# Antibody swaps against a Clostridium Hpt domain-containing protein

Target, an Hpt domain-containing protein from Clostridium: MQERFLLELKEIGVDIDGAISRLCNNIDLYKKLLNKFLEDKNFEMLIDSLENSDYKNIEIYAHTLKGLSGNLGFVELSKTCAEMVESIRKEELDSLSNIEEKIKSQYMELTTLIRMF

Starting antibody Fv, with VH and VL each numbered sequentially: VH: EVQLQESGPSLVKPSQTLSLTCSVTGDSKSILLWSWIRKFPGNKLEYMGYINSYGKTGYHPSLKSRISITRDTSKNQYYLQLNSVTTEDTATYYCASLIQGVWGAGTTVTVSS VL: DIVLTQSPATLSVTPGDSVSLSCRASQSIILGLHWYQQKSHESPRLLIKYASISVSGIPSRFSGSGSGTDFTLSINSVETEDFGMYFCQQAYGEIFTFGGGTKLEIK

Backbone model:
Amino acid sequence: MQERFLLELKEIGVDIDGAISRLCNNIDLYKKLLNKFLEDKNFEMLIDSLENSDYKNIEIYAHTLKGLSGNLGFVELSKTCAEMVESIRKEELDSLSNIEEKIKSQYMELTTLIRMF
Amino acid sequence: EVQLQESGPSLVKPSQTLSLTCSVTGDSKSILLWSWIRKFPGNKLEYMGYINSYGKTGYHPSLKSRISITRDTSKNQYYLQLNSVTTEDTATYYCASLIQGVWGAGTTVTVSS
Amino acid sequence: DIVLTQSPATLSVTPGDSVSLSCRASQSIILGLHWYQQKSHESPRLLIKYASISVSGIPSRFSGSGSGTDFTLSINSVETEDFGMYFCQQAYGEIFTFGGGTKLEIK
């Protein structure tokens, strides 16, 4: 029987099957990595860097958050982080505020829902 | 496109159990979390608790010993029970999905002898 | 248990004034703060989600700012329809909580 926790993650759009498969079906490791993600400060550092227009650090923290999100199956958040990294690298800075709002909404809603599981 | 409606008694005696129903109409499939909130005289709001789409509940610590939130998915209904009420439980009760910002109209319950 | 403290409790203004309402959290909630308006005889209406994101259909004179523990709702050029109660709500912890409210009233 699949754990209720995993079904809840799938319902909110997490690619749980892909993430667990990459971890050799180690659900306990996934839970540990998820807990680390919830305590991770990359999102807060990204927000701070955005407030200061620190494009070097915006790229660093967005790229890190992209990888962390991707490993856990947070496909939507990872994709939006990738868009931010690409905008910085291509110097297409006009779209950053829209991408920023998407990351904020996706991250906060995702982590809030997960804490209630 | 989704609507929530509370129903239940408007008057309950002290020490009894308050039971309310939240009926959901419209497209509710995107709603993942169903909450009960109450508004006291004096315009103070209290988040009472929630039930999610898999039946997991979470309750405000001050209510944990006497609150129960349940559901009947076949009727698309969500229920609040609050045991051992006192006059301090007099309030307007709402069901809501706070993540989507959707609220019912509210139902006023008076606890009085 | 995350406590939200709103100030001032009452704000008396003339239509056309610009105002700011404060909400302070007892611990960091990052951006997990929503703003609601409740007029007499109505259910609460979501104005701002996640500190600064405007909800569709909400007038642009409403804006939100802040992160961590200190949050602000700004109303640029208050209109007569804006009078009523304003609540902040945290959507970060395992149990959500509301602030005590600010009453916006005509001077």
């Amino acid at each position: 029987m699949q754990e209720r926790f995993l079904l809840e993650l799938k319902e909110i759009g997490v690619d749980i099957d892909g993430a667990i498969s990459r971890l050799c079906n180690n659900i306990d490791l996934y839970k540990k990595l998820l807990n680390k993600f919830l305590e991770d400060k990359n999102f807060e550092m990204l927000i701070d860097s955005l407030e200061n227009s620190d494009y070097k650090n915006i790229e660093i923290y967005a790229h890190t958050l992209k990888g962390l999100s991707g490993n856990l199956g947070f496909v939507e958040l990872s994709k939006t982080c990738a868009e931010m990294v690409e905008s910085i690298r291509k110097e297409e800075l006009d779209s950053l505020s829209n991408i920023e709002e998407k990351i904020k909404s996706q991250y906060m809603e995702l982590t809030t829902l997960i804490r209630m599981f | 496109e989704v609507q929530l409606q509370e129903s239940g008694p408007s008057l309950v005696k002290p020490s009894q159990t308050l039971s309310l129903t939240c009926s959901v109409t419209g497209d509710s499939k995107s709603i993942l979390l169903w909450s009960w909130i109450r508004k006291f005289p004096g315009n103070k709001l209290e988040y009472m608790g929630y039930i999610n789409s898999y039946g997991k509940t979470g309750y405000h610590p001050s209510l944990k010993s006497r609150i129960s939130i349940t559901r009947d998915t076949s009727k698309n209904q969500y229920y609040l029970q609050l045991n051992s009420v006192t006059t301090e439980d007099t309030a307007t009760y709402y069901c809501a999905s706070l993540i989507q910002g959707v609220w019912g109209a509210g139902t006023t319950v008076t606890v009085s002898s | 248990d995350i406590v939200l403290t709103q100030s001032p409790a009452t704000l008396s203004v003339t239509p056309g004034d610009s105002v700011s309402l404060s909400c302070r959290a007892s611990q960091s909630i990052i951006l997990g703060l929503h703003w609601y308006q409740q007029k007499s005889h109505e259910s609460p209406r979501l104005l701002i989600k996640y500190a600064s994101i405007s909800v569709s259909g909400i007038p642009s004179r409403f804006s939100g700012s802040g992160s961590g523990t200190d949050f602000t709702l700004s109303i640029n050029s208050v209109e007569t329809e804006d009078f009523g109660m304003y609540f902040c709500q945290q959507a970060y912890g395992e149990i959500f909580t509301f602030g005590g409210g600010t009453k916006l009233e005509i001077k």

All structures and binding effects described here were computed, and none was measured.

## Step 1: VL Y50R

VL Y50, in CDR-L2, lay against target S105, M108 and E109. With arginine there, the design ranked far worse and was dropped. It could not be placed reliably on the target, so the value of the aromatic ring is only an inference.

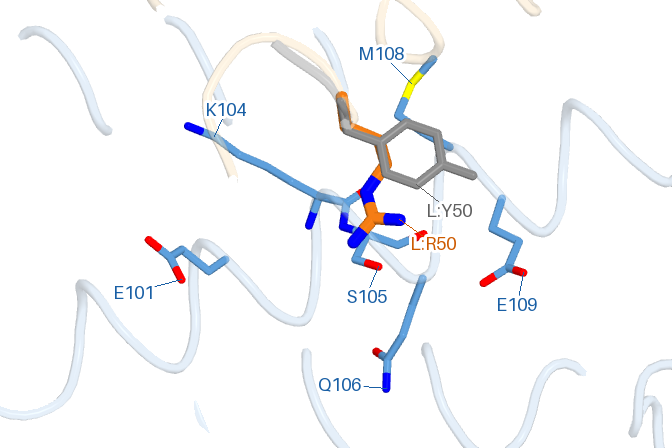
VL Y50R overlaid on the earlier pose, with the old side chain gray, the new one orange and target residues, including S105, M108 and E109, blue. These views use one predicted model apiece and draw its polar contacts as dashes; the text follows the consensus of the predictions, so the two can differ.

## Step 2: VH L33G, VH G55F, VL G32Q

VH L33 touched target M116, while VH G55 and VL G32 grazed target R4 and M108, respectively. Predicted binding was greatly reduced, and the swaps were discarded. No dependable pose emerged. Lost leucine packing or crowding at the former glycines may have been responsible.

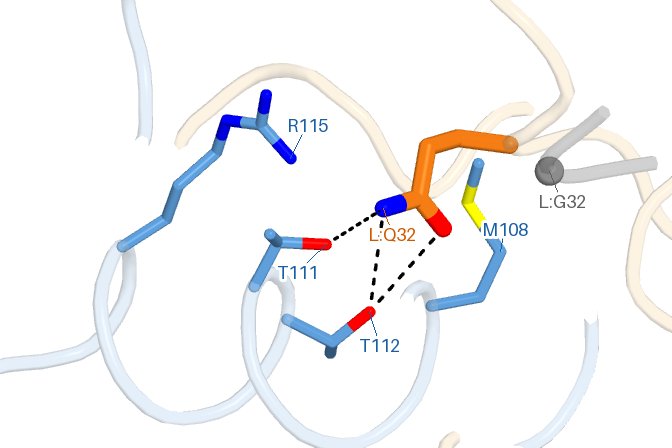
VL G32Q beside target M108, T111, T112 and R115.

## Step 3: VH S53R

In CDR-H2, VH S53 hydrogen-bonded to target E11. The swap improved predicted binding, and the variant became the parent sequence for subsequent work. Arginine lay along that glutamate and formed a salt bridge with it. Its reach and positive charge probably outweighed the loss of VH L32's contact with target I12 and VH Y54's bond to the target L7 backbone.

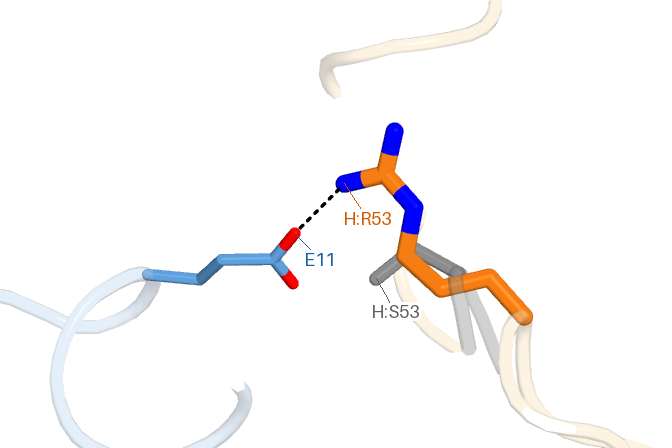
VH S53R beside target E11.

## Step 4: VH K56F

VH K56 only brushed target R4, M116 and F117. Phenylalanine left predicted binding essentially unchanged, so lysine stayed. The ring settled against target R4 and E8, but VH Y54 lost its contact with both, suggesting that packing had merely been redistributed.

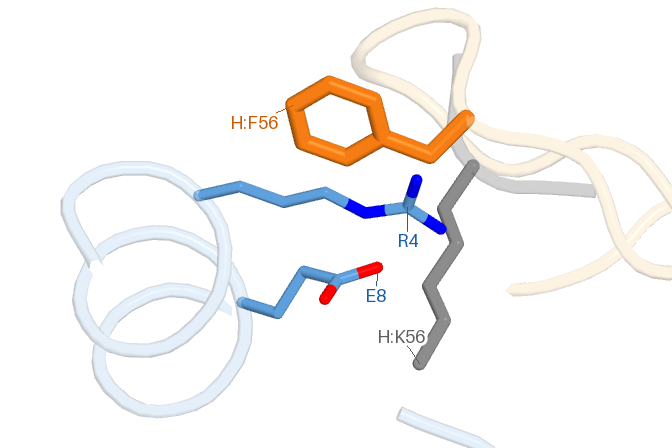
VH K56F near target R4 and E8, with the old binder overlaid on the new pose.

## Step 5: VH L32K, VH Y54L

VH L32, in CDR-H1, touched target E11 and L113. VH Y54 lay across target R4, L7, E8 and E11, hydrogen-bonding to the last. The pair scored above the parent sequence and was kept.

VH K32 formed a salt bridge with target E109 while touching I12 and L113. VH L54 covered target L7, E8 and E11, and its backbone bonded to R4. Lysine's hydrocarbon stem and charged tip plausibly suited this mixed surface, although neither swap was tested alone.

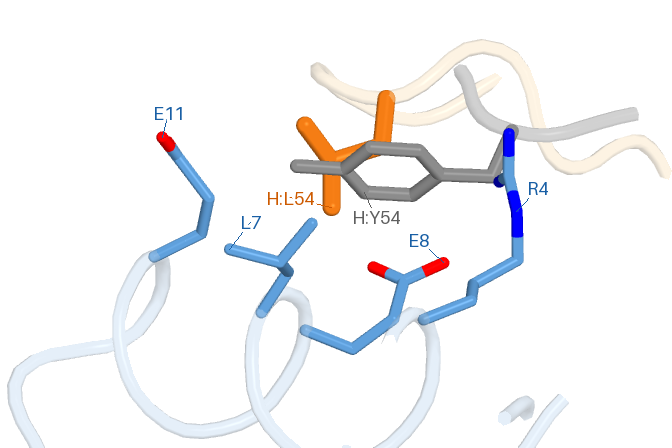
VH Y54L among target R4, L7, E8 and E11.

## Step 6: VH N52S, VL A91L, VL E94K

VH N52 hydrogen-bonded to target E8. In CDR-L3, the VL A91 backbone bonded to target T112, and VL E94 skimmed target R115 and M116. The modelled interface improved, and all three swaps joined the parent sequence.

VH S52 and VL L91 preserved the existing bonds, and the serine also touched target F117. VL K94 bonded to the backbone of target R115. Removing a negative charge near that arginine may have helped, but the gain belongs to the group.

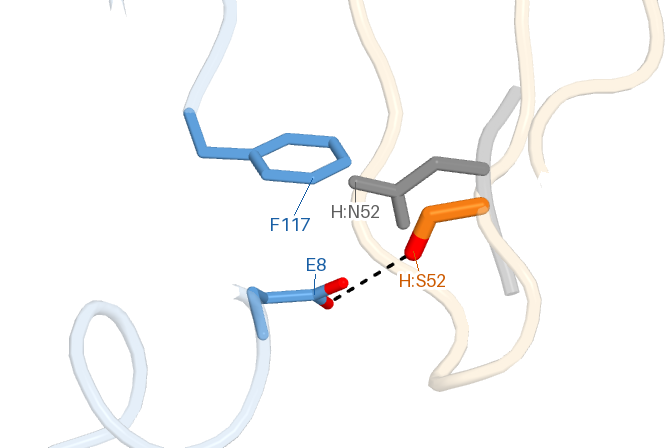
VH N52S with target E8 and F117.

## Step 7: VL Y50Q, VL I53R, VL Y92R

VL Y50 contacted target S105 and M108, VL I53 met target E101 and K104, and VL Y92 rested on target R115 and bonded to it through its own backbone. This variant ranked worse and was set aside.

VL R53 gained a salt bridge to target E101, but VL Q50 retained only target M108, and VL R92 brought positive charge close to target R115. Repulsion and lost aromatic packing may have outweighed the new bridge.

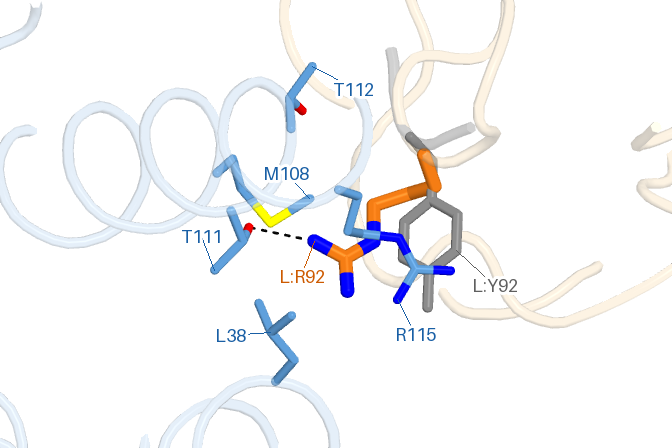
VL Y92R near target T111, T112 and R115.

## Step 8: VH L54R, VL Y50T, VL I53Y

VH L54 covered target L7, E8 and E11, while VL Y50 and VL I53 together spanned target E101, K104, S105 and M108. The variant scored far below the parent sequence, which stood.

VH R54 kept the packing but lacked the backbone bond to target R4, and neighbouring VH R53 lost its salt bridge. VL T50 and VL Y53 reached only target M108 and E101, respectively. Both chains may therefore have contributed to the decline.

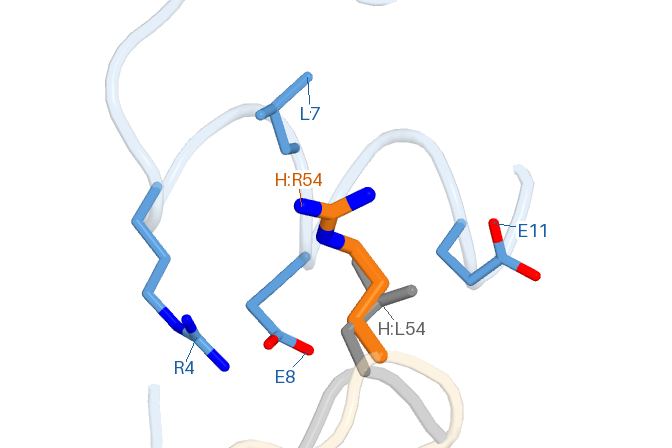
VH L54R beside target R4, L7, E8 and E11.

## Step 9: VH K32M, VH Y50I

VH K32 paired with target E109, and VH Y50 touched target M116 and hydrogen-bonded to its backbone. The swaps were predicted to destabilize the complex greatly and were rejected.

VH M32 offered target E109 packing and a backbone bond in place of the salt bridge. VH I50 still touched target M116 but made no hydrogen bond. Nonpolar side chains apparently could not replace the charge, the hydroxyl or both.

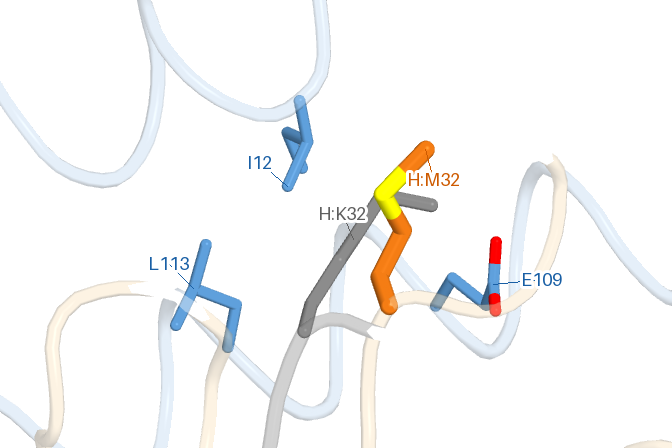
VH K32M with target I12, E109 and L113.

## Step 10: VH L33I, VH L54I

VH L33 nestled against target L113, M116 and F117, and VH L54 against target L7, E8 and E11. The design ranked about level with the parent sequence, so the leucines remained. Both isoleucines reproduced those contacts, probably because size and hydrophobicity were conserved.

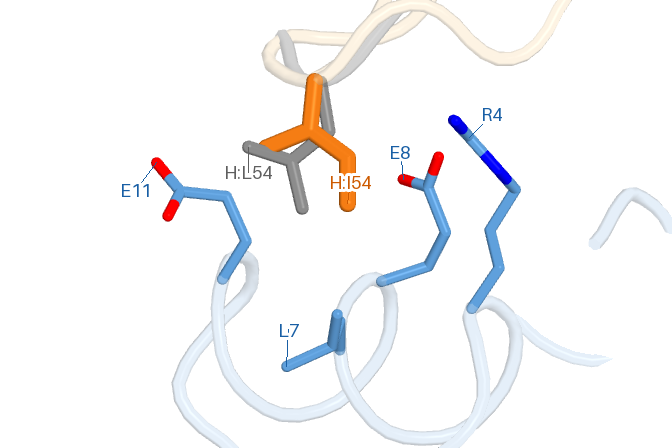
VH L54I among target R4, L7, E8 and E11.

## Step 11: VH K32D, VL G32D

VH K32 bridged to target E109, whereas VL G32 scarcely reached target M108. Predicted binding was reduced, and neither aspartate was kept.

VL D32 gained a salt bridge to target R115 and a hydrogen bond to T112. VH D32, however, faced the negative charge of target E109. Turning that attraction into repulsion probably cost more than the new bonds returned.

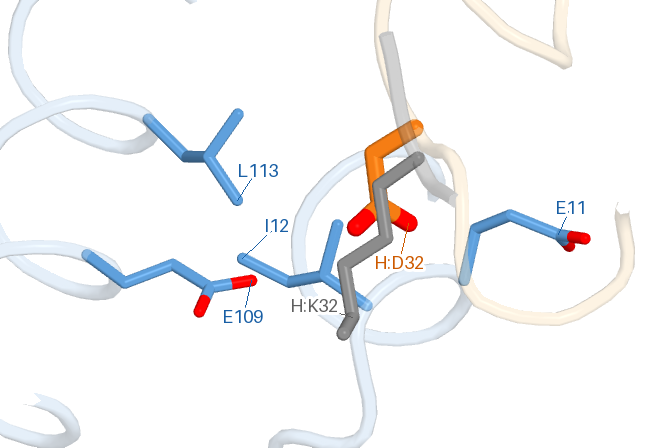
VH K32D near target I12, E109 and L113.

## Step 12: VH L54W, VL I53N, VL K94A

VH L54 lay over target L7, E8 and E11, VL I53 touched target E101 and K104, and VL K94 bonded to the target R115 backbone. The modelled interface deteriorated, leaving the parent sequence in place.

VH W54 contacted only target E8, VL N53 engaged only target E101, and VL A94 lost the bond. The VH K32 salt bridge also disappeared. Tryptophan may have been too bulky, though the effects cannot be separated.

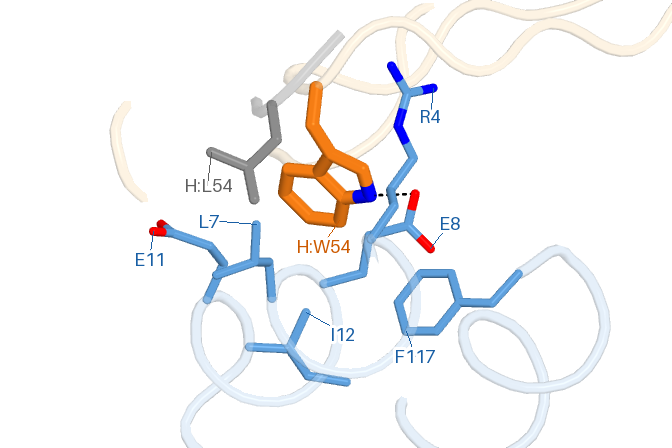
VH L54W beside target R4, L7, E8 and E11.

## Step 13: VL I53H, VL K94L

VL I53 sat against target E101 and K104, while VL K94 held the target R115 backbone. Replacing both sharply reduced predicted binding, and the variant was dropped.

VL H53 hydrogen-bonded to target K104, and VL L94 touched target T112, R115 and M116. However, the antibody shifted, and VH K32 lost its salt bridge and its contact with target L113. The local gains seemingly came at the expense of the overall fit.

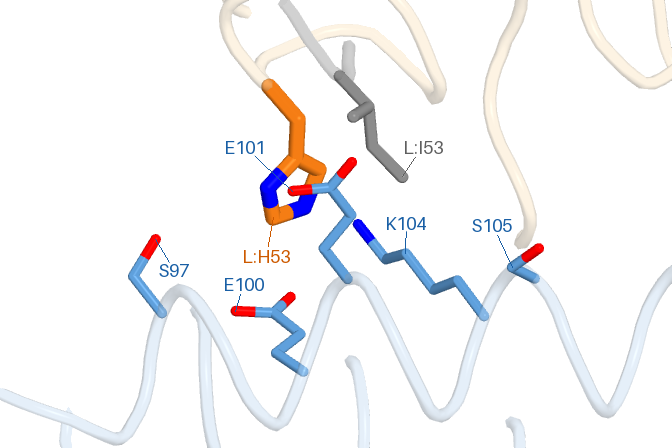
VL I53H near target E100, E101 and K104.

## Step 14: VH I99M, VL Y92F

VH I99, in CDR-H3, contacted target E109 and L113, and VL Y92 leaned on target R115. The ranking hardly moved, so neither swap was adopted. VH M99 additionally reached target T112. VL F92 preserved both the packing and the backbone bond, suggesting that the hydroxyl was dispensable here.

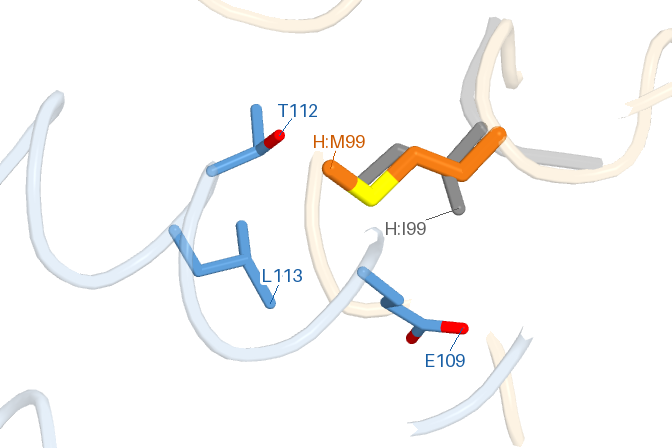
VH I99M with target E109, T112 and L113.

## Step 15: VH L54A, VH G55R

VH L54 covered target L7, E8 and E11, while VH G55 grazed target R4 and E8. Predicted binding was about the same, and the parent sequence was retained.

VH A54 lost target E11 but kept its backbone bond to R4, and VH R55 remained peripheral. VH R53 lost its salt bridge, and the contacts do not clearly explain why this went unpenalized.

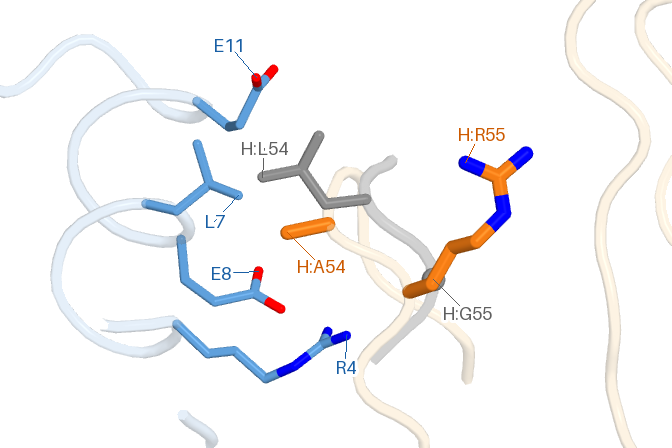
VH L54A and VH G55R beside target R4, L7, E8 and E11.

## The resulting design

The best design came from step 6 and ranked far better than the start, with a confidently predicted interface. It carried L32K, N52S, S53R and Y54L in VH, plus A91L and E94K in VL.

Final sequence: VH: EVQLQESGPSLVKPSQTLSLTCSVTGDSKSIKLWSWIRKFPGNKLEYMGYISRLGKTGYHPSLKSRISITRDTSKNQYYLQLNSVTTEDTATYYCASLIQGVWGAGTTVTVSS VL: DIVLTQSPATLSVTPGDSVSLSCRASQSIILGLHWYQQKSHESPRLLIKYASISVSGIPSRFSGSGSGTDFTLSINSVETEDFGMYFCQQLYGKIFTFGGGTKLEIK

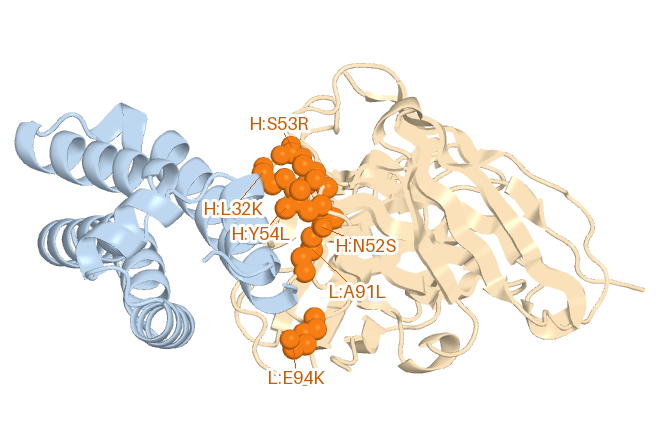
The whole final complex, with the target pale blue, the binder pale orange and side chains that differ from the start as orange spheres.

## What this target wants from a binder

The predictions favor long, positive side chains at VH 32 and VH 53, facing target E109 and E11. They also favor hydrophobic cover: VH L33, VH I99 and VL F96 around target L113 and M116, and VL I30 and VL L31 around target F43 and M108.

Tyrosine appears preferable at VL 50 for packing and at VH 50 for bonding to the target backbone. VH S52 and VL K94 supply further hydrogen bonds. VH 54 seems suited to a small or medium aliphatic residue, VL 53 to isoleucine and VL 92 to an aromatic ring, although most of this evidence comes from combined swaps.

The predictions argue against placing like charges beside target E109 or R115, removing the VL Y50 ring, or adding local contacts that disturb the rest of the interface.